Mutating a nanobody against a Pandoraea MmcQ/YjbR family protein

The target is a MmcQ/YjbR family DNA-binding protein from Pandoraea, possibly a single domain of it: MPSTISNSLLWIFEPLENDETFIPRKMFGADVAYVHGEQCLAVIDRDAPWDGLLVCTSREHHASLMGEMPVLRPHPVLGKWLYLPQSEAEFESVARHLTARVLAGDPRIGVEPKPRKPRKPRQPGK

The starting nanobody, numbered sequentially along its chain, is: QVQLVESGGGLVQVGGSLRLSCVVSGSIFGVSRPGWYRQAPGKRREMVADIFVNGREYYAGSVKGRFTISRDNAKKTSYLQMNNVKPEDTGVYYCRLLDLDDYWGQGTQVTVSS

Every structure and effect described here is computed, with no laboratory measurement behind it.

The first round makes p.Phe52Tyr in the nanobody's CDR2, where phenylalanine lies against target His36 and Gly105. The mutation is predicted to be beneficial, and the variant becomes the incumbent, the best design so far. Tyrosine keeps both contacts, while binder Arg33 loses its packing with target Leu103 and binder Val53 its backbone hydrogen bond to target Ala104. The contacts do not explain the gain.

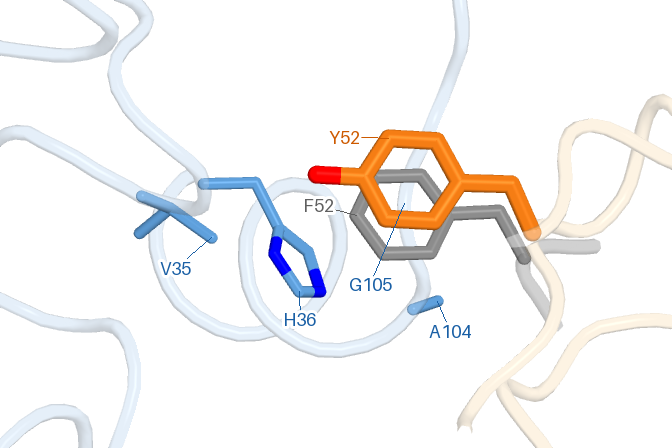
The p.Phe52Tyr site, with the old side chain gray, the new one orange, and target residues including His36 and Gly105 blue. These views use one predicted model apiece and draw its polar contacts as dashes; the discussion ignores those that don't recur across predictions.

Next come p.Asn54Trp and p.Leu100Met. Asn54 in CDR2 rests on target Pro107, and Leu100 in CDR3 on target Pro15 and Ala100. The pair is predicted to be severely damaging, with no reliable binding pose. Tryptophan may be too bulky, or flexible methionine may fit less snugly than leucine.

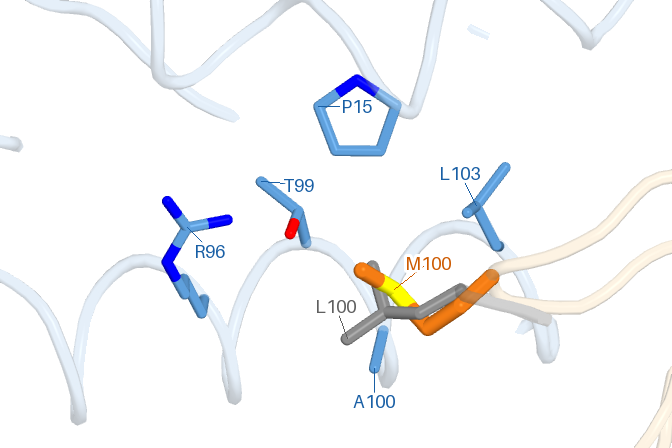
The p.Leu100Met site with target Pro15, Ala100 and Leu103.

In p.Tyr58His, the residue replaced is a CDR2 tyrosine lying against target His36. The effect is predicted to be strongly deleterious. The complex cannot be modelled with confidence, leaving the cause unclear.

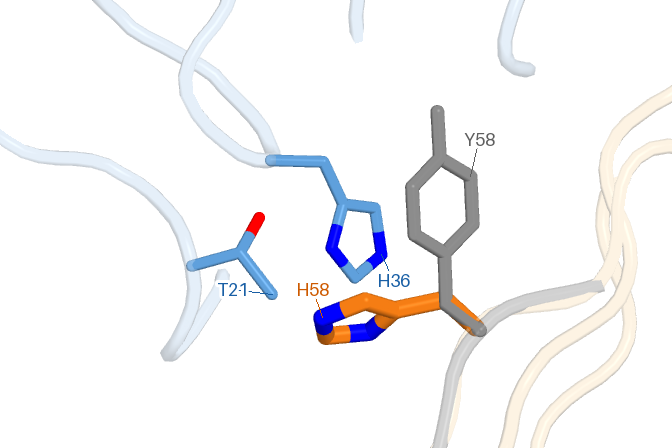
The p.Tyr58His variant laid onto the earlier pose, beside target Thr21 and His36.

The mutation p.Ser32Thr alters a CDR1 serine that only grazes target Ala104. It is predicted to be highly damaging, and no dependable pose emerges. The added methyl group may crowd the loop.

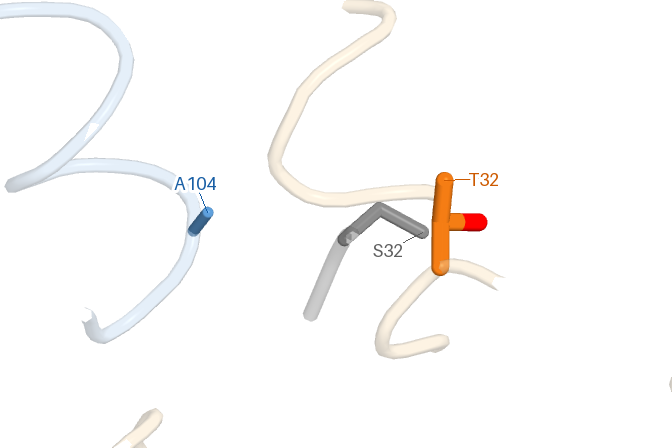
The p.Ser32Thr variant superposed on the earlier pose, near target Ala104.

Glu57 in CDR2, changed by p.Glu57Thr, has no lasting contact with the target. The exchange is predicted to be neutral, and the incumbent stays. Threonine makes no steady contact either, which probably explains the indifference.

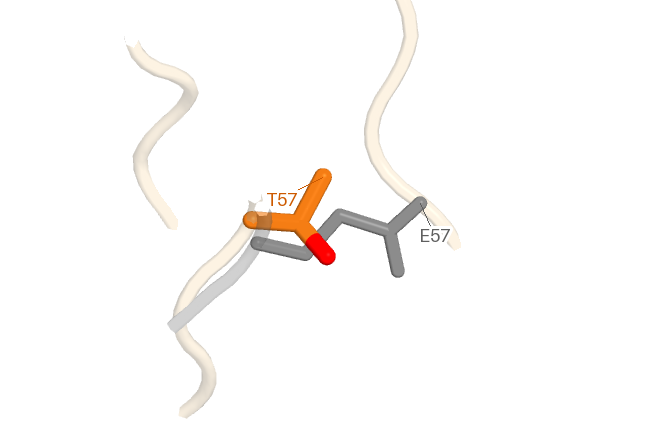
The p.Glu57Thr site, with no target residue near enough to draw.

The following round applies p.Leu98Glu to a CDR3 leucine resting against target Asp19. This is predicted to be deleterious. The nanobody adopts a different pose, in which Glu98 has no steady partner. Repulsion between two carboxylates is a plausible cause.

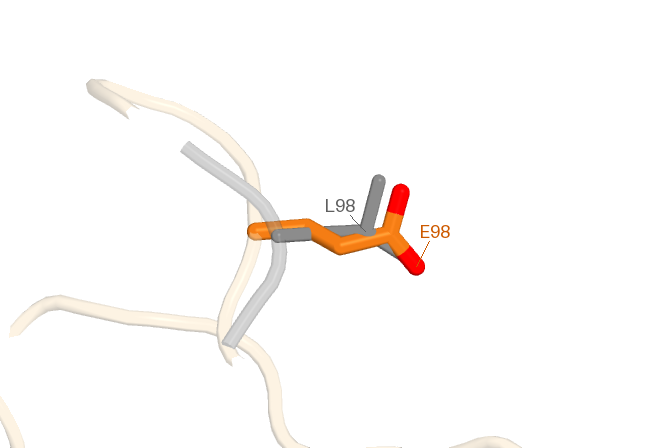
The p.Leu98Glu site, with the old binder laid onto the new pose and no target residue in range.

One round combines p.Tyr52Phe, p.Val53Phe and p.Arg96His. Tyr52 contacts target His36 and Gly105, Val53 sits on target Ala104, and the nanobody's Arg96 in CDR3 hydrogen-bonds to the backbone of target Asn18. The set is predicted to be severely deleterious, with no credible pose. Phe52 supported a pose in the starting design, so suspicion falls more on the bulk at 53 or the shorter reach at 96.

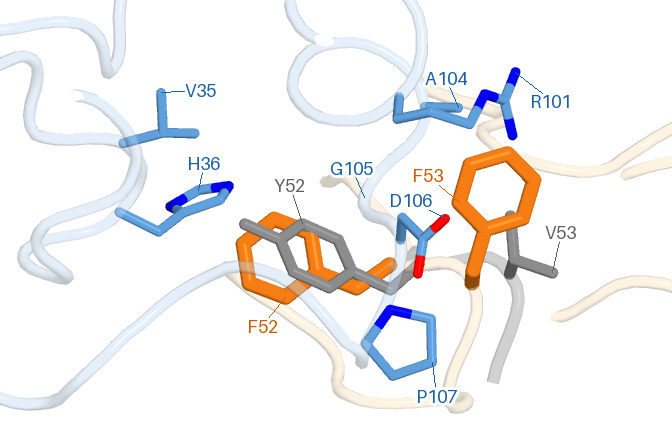
The p.Tyr52Phe and p.Val53Phe sites, laid onto the earlier pose, with target His36, Ala104 and Gly105.

The next pairing is p.Val31Glu with p.Tyr58His. Val31 in CDR1 brushes target Arg101 and Ala104, while Tyr58 lies on target His36. Together they are predicted to be advantageous, giving a new incumbent. Glu31 forms a salt bridge and a backbone hydrogen bond with Arg101, His58 adds a hydrogen bond to its packing on His36, and the two contacts lost in the first round return. Since His58 alone fares badly, the new charge pair probably matters, although Glu31 is not tested alone.

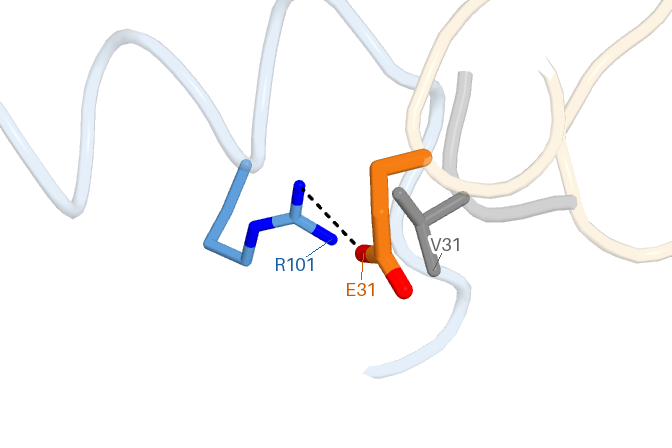
The p.Val31Glu site with target Arg101.

Two CDR3 mutations follow, p.Arg96Gln and p.Leu100Ile. The binder's arginine bonds to the backbone of target Asn18, and its leucine touches target Pro15, Thr99 and Ala100. The result is predicted to be highly damaging, and the pose becomes uncertain. Losing a positive charge near the target's acidic loop could be responsible, as could isoleucine's different branching.

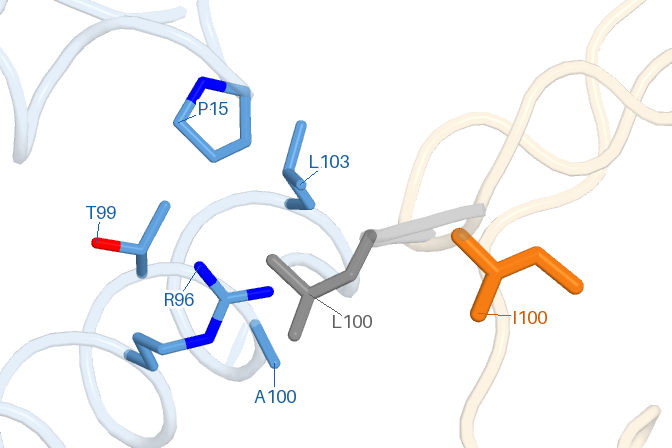
The p.Leu100Ile site, superposed on the earlier pose, with target Pro15, Thr99 and Ala100.

Another round joins p.Arg33Phe, p.Arg56Lys and p.Leu98Phe. Arg33 in CDR1 forms a salt bridge with target Asp19, hydrogen-bonds to the Leu103 backbone and lies against Leu103 and Ala104. Binder Arg56 pairs with target Glu38, and binder Leu98 touches Asp19. The trio is predicted to be strongly deleterious, yielding no trustworthy pose. Phenylalanine cannot supply Arg33's polar bonds, though the other mutations may share the blame.

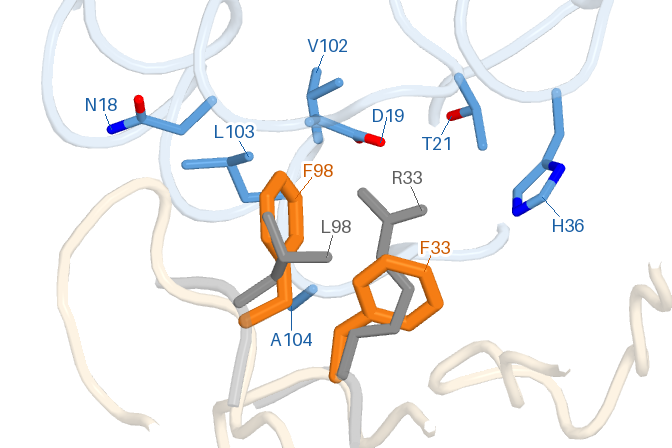
The p.Arg33Phe and p.Leu98Phe sites, laid onto the earlier pose, with target Asp19, Leu103 and Ala104.

Then come p.Val53Ile, p.Asn54Gly and p.Asp99Thr. Val53 packs and shares a backbone hydrogen bond with target Ala104, Asn54 rests on target Pro107, and Asp99 in CDR3 skims target Leu103. This combination is predicted to be beneficial and replaces the incumbent. Ile53 keeps valine's contacts, Gly54 leaves Pro107 and just reaches target Gly105, and the binder's Thr99 still skims Leu103. A fuller hydrophobic side chain, a more pliable turn or one less negative charge may each help.

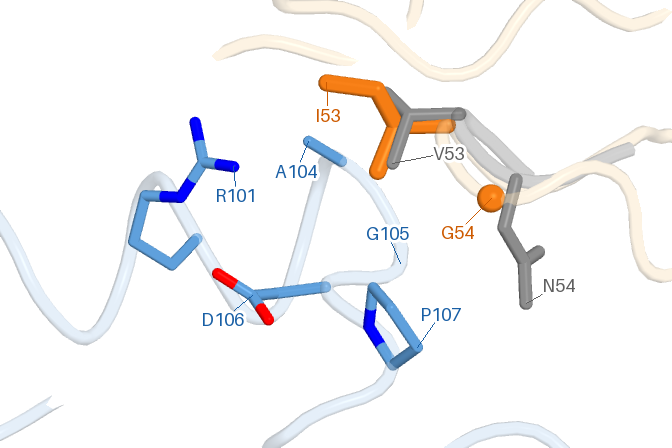
The p.Val53Ile and p.Asn54Gly sites with target Ala104, Gly105 and Pro107.

The single mutation p.Arg33Met replaces the arginine that engages target Asp19, Leu103 and Ala104. It is predicted to be severely damaging, with no convincing pose. Methionine offers a long nonpolar chain but no charge or hydrogen-bond donor, suggesting that the guanidinium group is what counts.

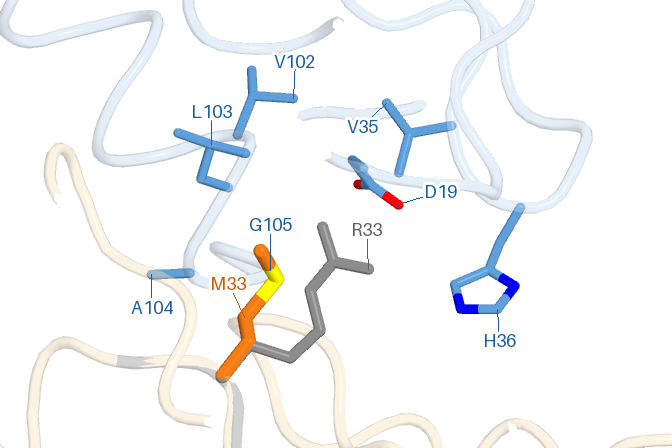
The p.Arg33Met variant laid onto the earlier pose, among target Asp19, Leu103 and Ala104.

With p.Pro34Ala, the change falls on a CDR1 proline that makes no steady target contact. It is predicted to be advantageous and is carried forward. Alanine makes none either, but binder Ile53 now also touches target Asp106. Removing proline's backbone constraint may let the loops settle more closely.

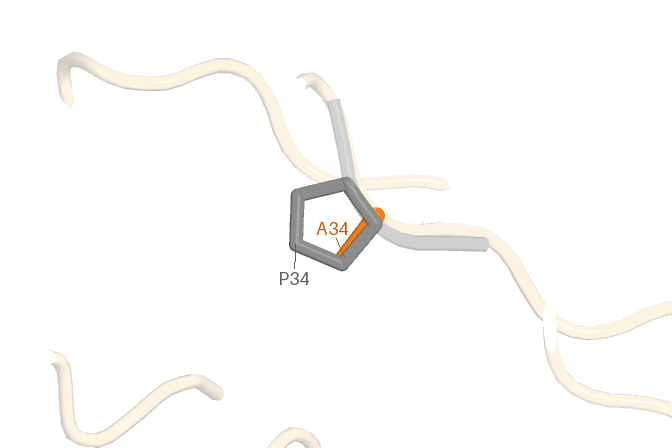
The p.Pro34Ala site, with no target residue close enough to show.

A further round brings p.Glu31Trp, p.Tyr52Asn and p.His58Tyr. In this incumbent's model, Glu31 merely grazes target Ala104, so its earlier salt bridge is not a constant feature. Tyr52 covers target His36 and Gly105, and His58 also meets His36. The outcome is predicted to be strongly deleterious. Trp31 lies on target Arg101, Tyr58 on His36, and Asn52 touches Gly105 and bonds to its backbone but loses His36. The new contacts perhaps cannot make up for the missing ring at 52 or acid at 31.

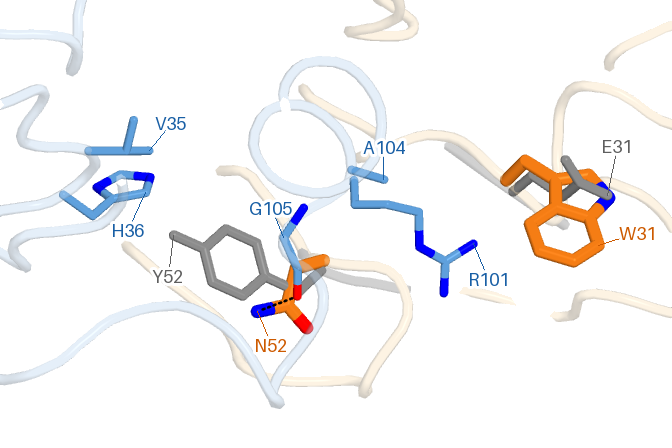
The p.Tyr52Asn and p.Glu31Trp sites with target His36, Arg101 and Gly105.

The mutation p.Asp50Phe concerns a CDR2 aspartate that packs and hydrogen-bonds with target His36. It is predicted to be highly damaging, and no reliable pose remains. Phenylalanine probably crowds the histidine while depriving it of a polar partner.

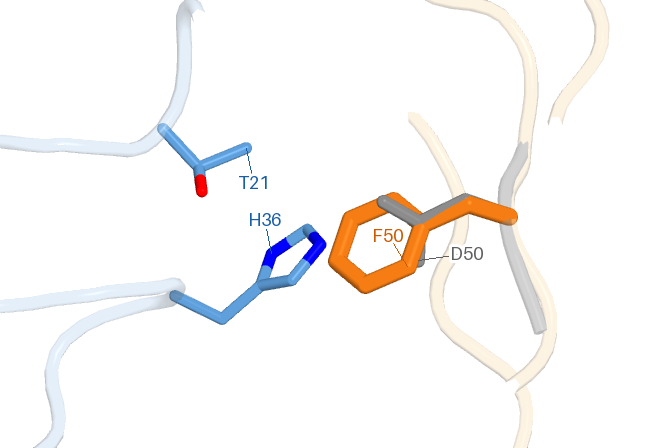
The p.Asp50Phe variant superposed on the earlier pose, beside target Thr21 and His36.

The next set is p.Ser32Thr, p.Asp50Thr and p.Ile53Glu. Ser32 brushes target Ala104, Asp50 bonds to target His36, and Ile53 shares a backbone hydrogen bond with Ala104 while resting on it and target Asp106. These are predicted to be severely deleterious, with the pose undetermined. Thr32, already harmful alone, may suffice, but losing the carboxylate at 50 or placing one beside Asp106 could contribute.

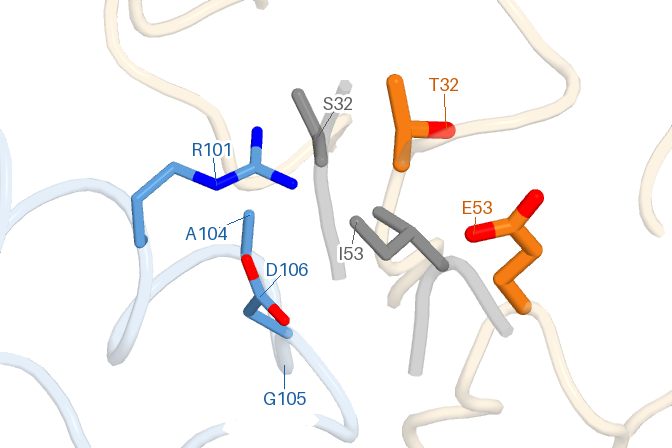
The p.Ile53Glu and p.Ser32Thr sites with target Ala104 and Asp106.

In p.Tyr52Phe with p.His58Asn, both original rings touch target His36, and Tyr52 also touches target Gly105. The pair is predicted to be damaging. Both replacements keep those contacts, so the cause is not evident, though the result agrees with the first round's preference for tyrosine.

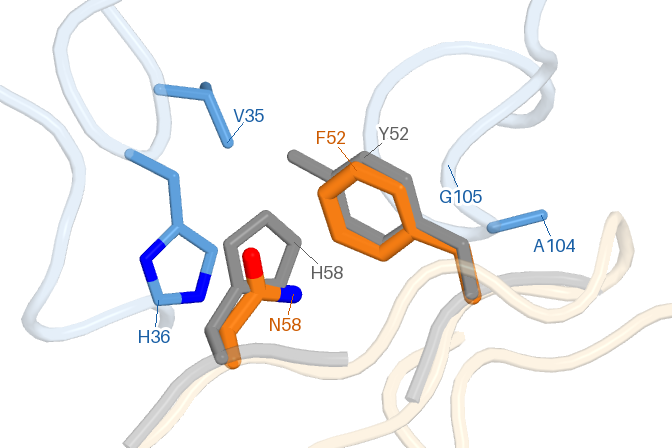
The p.Tyr52Phe and p.His58Asn sites with target His36 and Gly105.

Another round tests p.Tyr52Arg, p.Arg56Asp and p.Thr99Lys. Tyr52 lies on target His36 and Gly105, Arg56 forms a salt bridge with target Glu38, and the binder's Thr99 lightly touches target Leu103. The effect is predicted to be strongly deleterious, without a dependable pose. Asp56 would face a like charge at Glu38, one possible cause among the three.

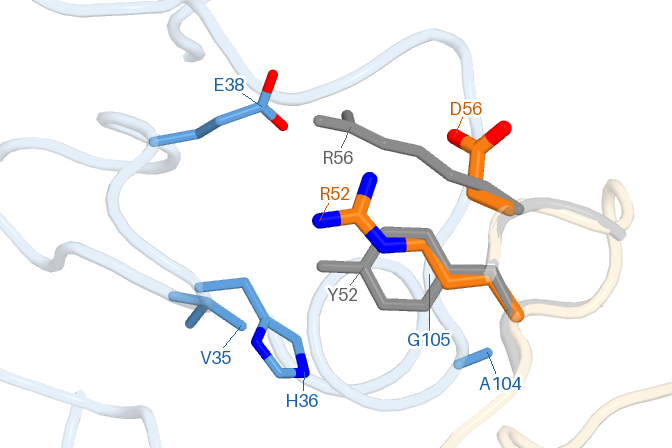
The p.Tyr52Arg and p.Arg56Asp sites, laid onto the earlier pose, with target His36, Glu38 and Gly105.

The best design overall carries p.Val31Glu, p.Pro34Ala, p.Phe52Tyr, p.Val53Ile, p.Asn54Gly, p.Tyr58His and p.Asp99Thr. It has a confidently modelled interface and is predicted to be far better than the start: QVQLVESGGGLVQVGGSLRLSCVVSGSIFGESRAGWYRQAPGKRREMVADIYIGGREHYAGSVKGRFTISRDNAKKTSYLQMNNVKPEDTGVYYCRLLTLDDYWGQGTQVTVSS

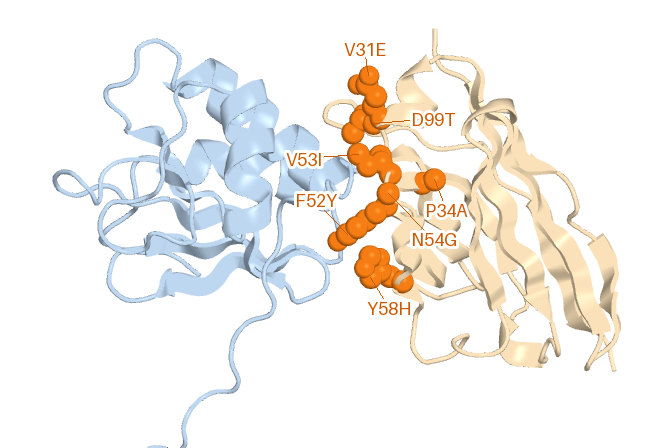
The final complex, with the target pale blue, the binder pale orange and the changed side chains as orange spheres.

The predictions favor a binder that meets this target's acidic residues with arginines: Arg33 at Asp19, Arg56 at Glu38, and Arg96 at Glu20 and the Asn18 backbone. Only Arg33 is tested alone. The nanobody's framework Tyr37 also hydrogen-bonds to Glu20. Around target His36, the favored binder residues are Asp50 as a hydrogen-bond partner, Tyr52 as an aromatic cover, and His58, which succeeds only in designs carrying Glu31.

Elsewhere the predictions favor moderate aliphatic side chains: binder Ile53 on target Ala104 and Asp106, Leu98 against Asp19, and Leu100 on Pro15 and Ala100. Small residues suit binder positions 32, 34 and 54. The changes to avoid are an uncharged residue at 33, a bulky ring at 50, threonine at 32, and an acid facing the target's own acids, most clearly at 98.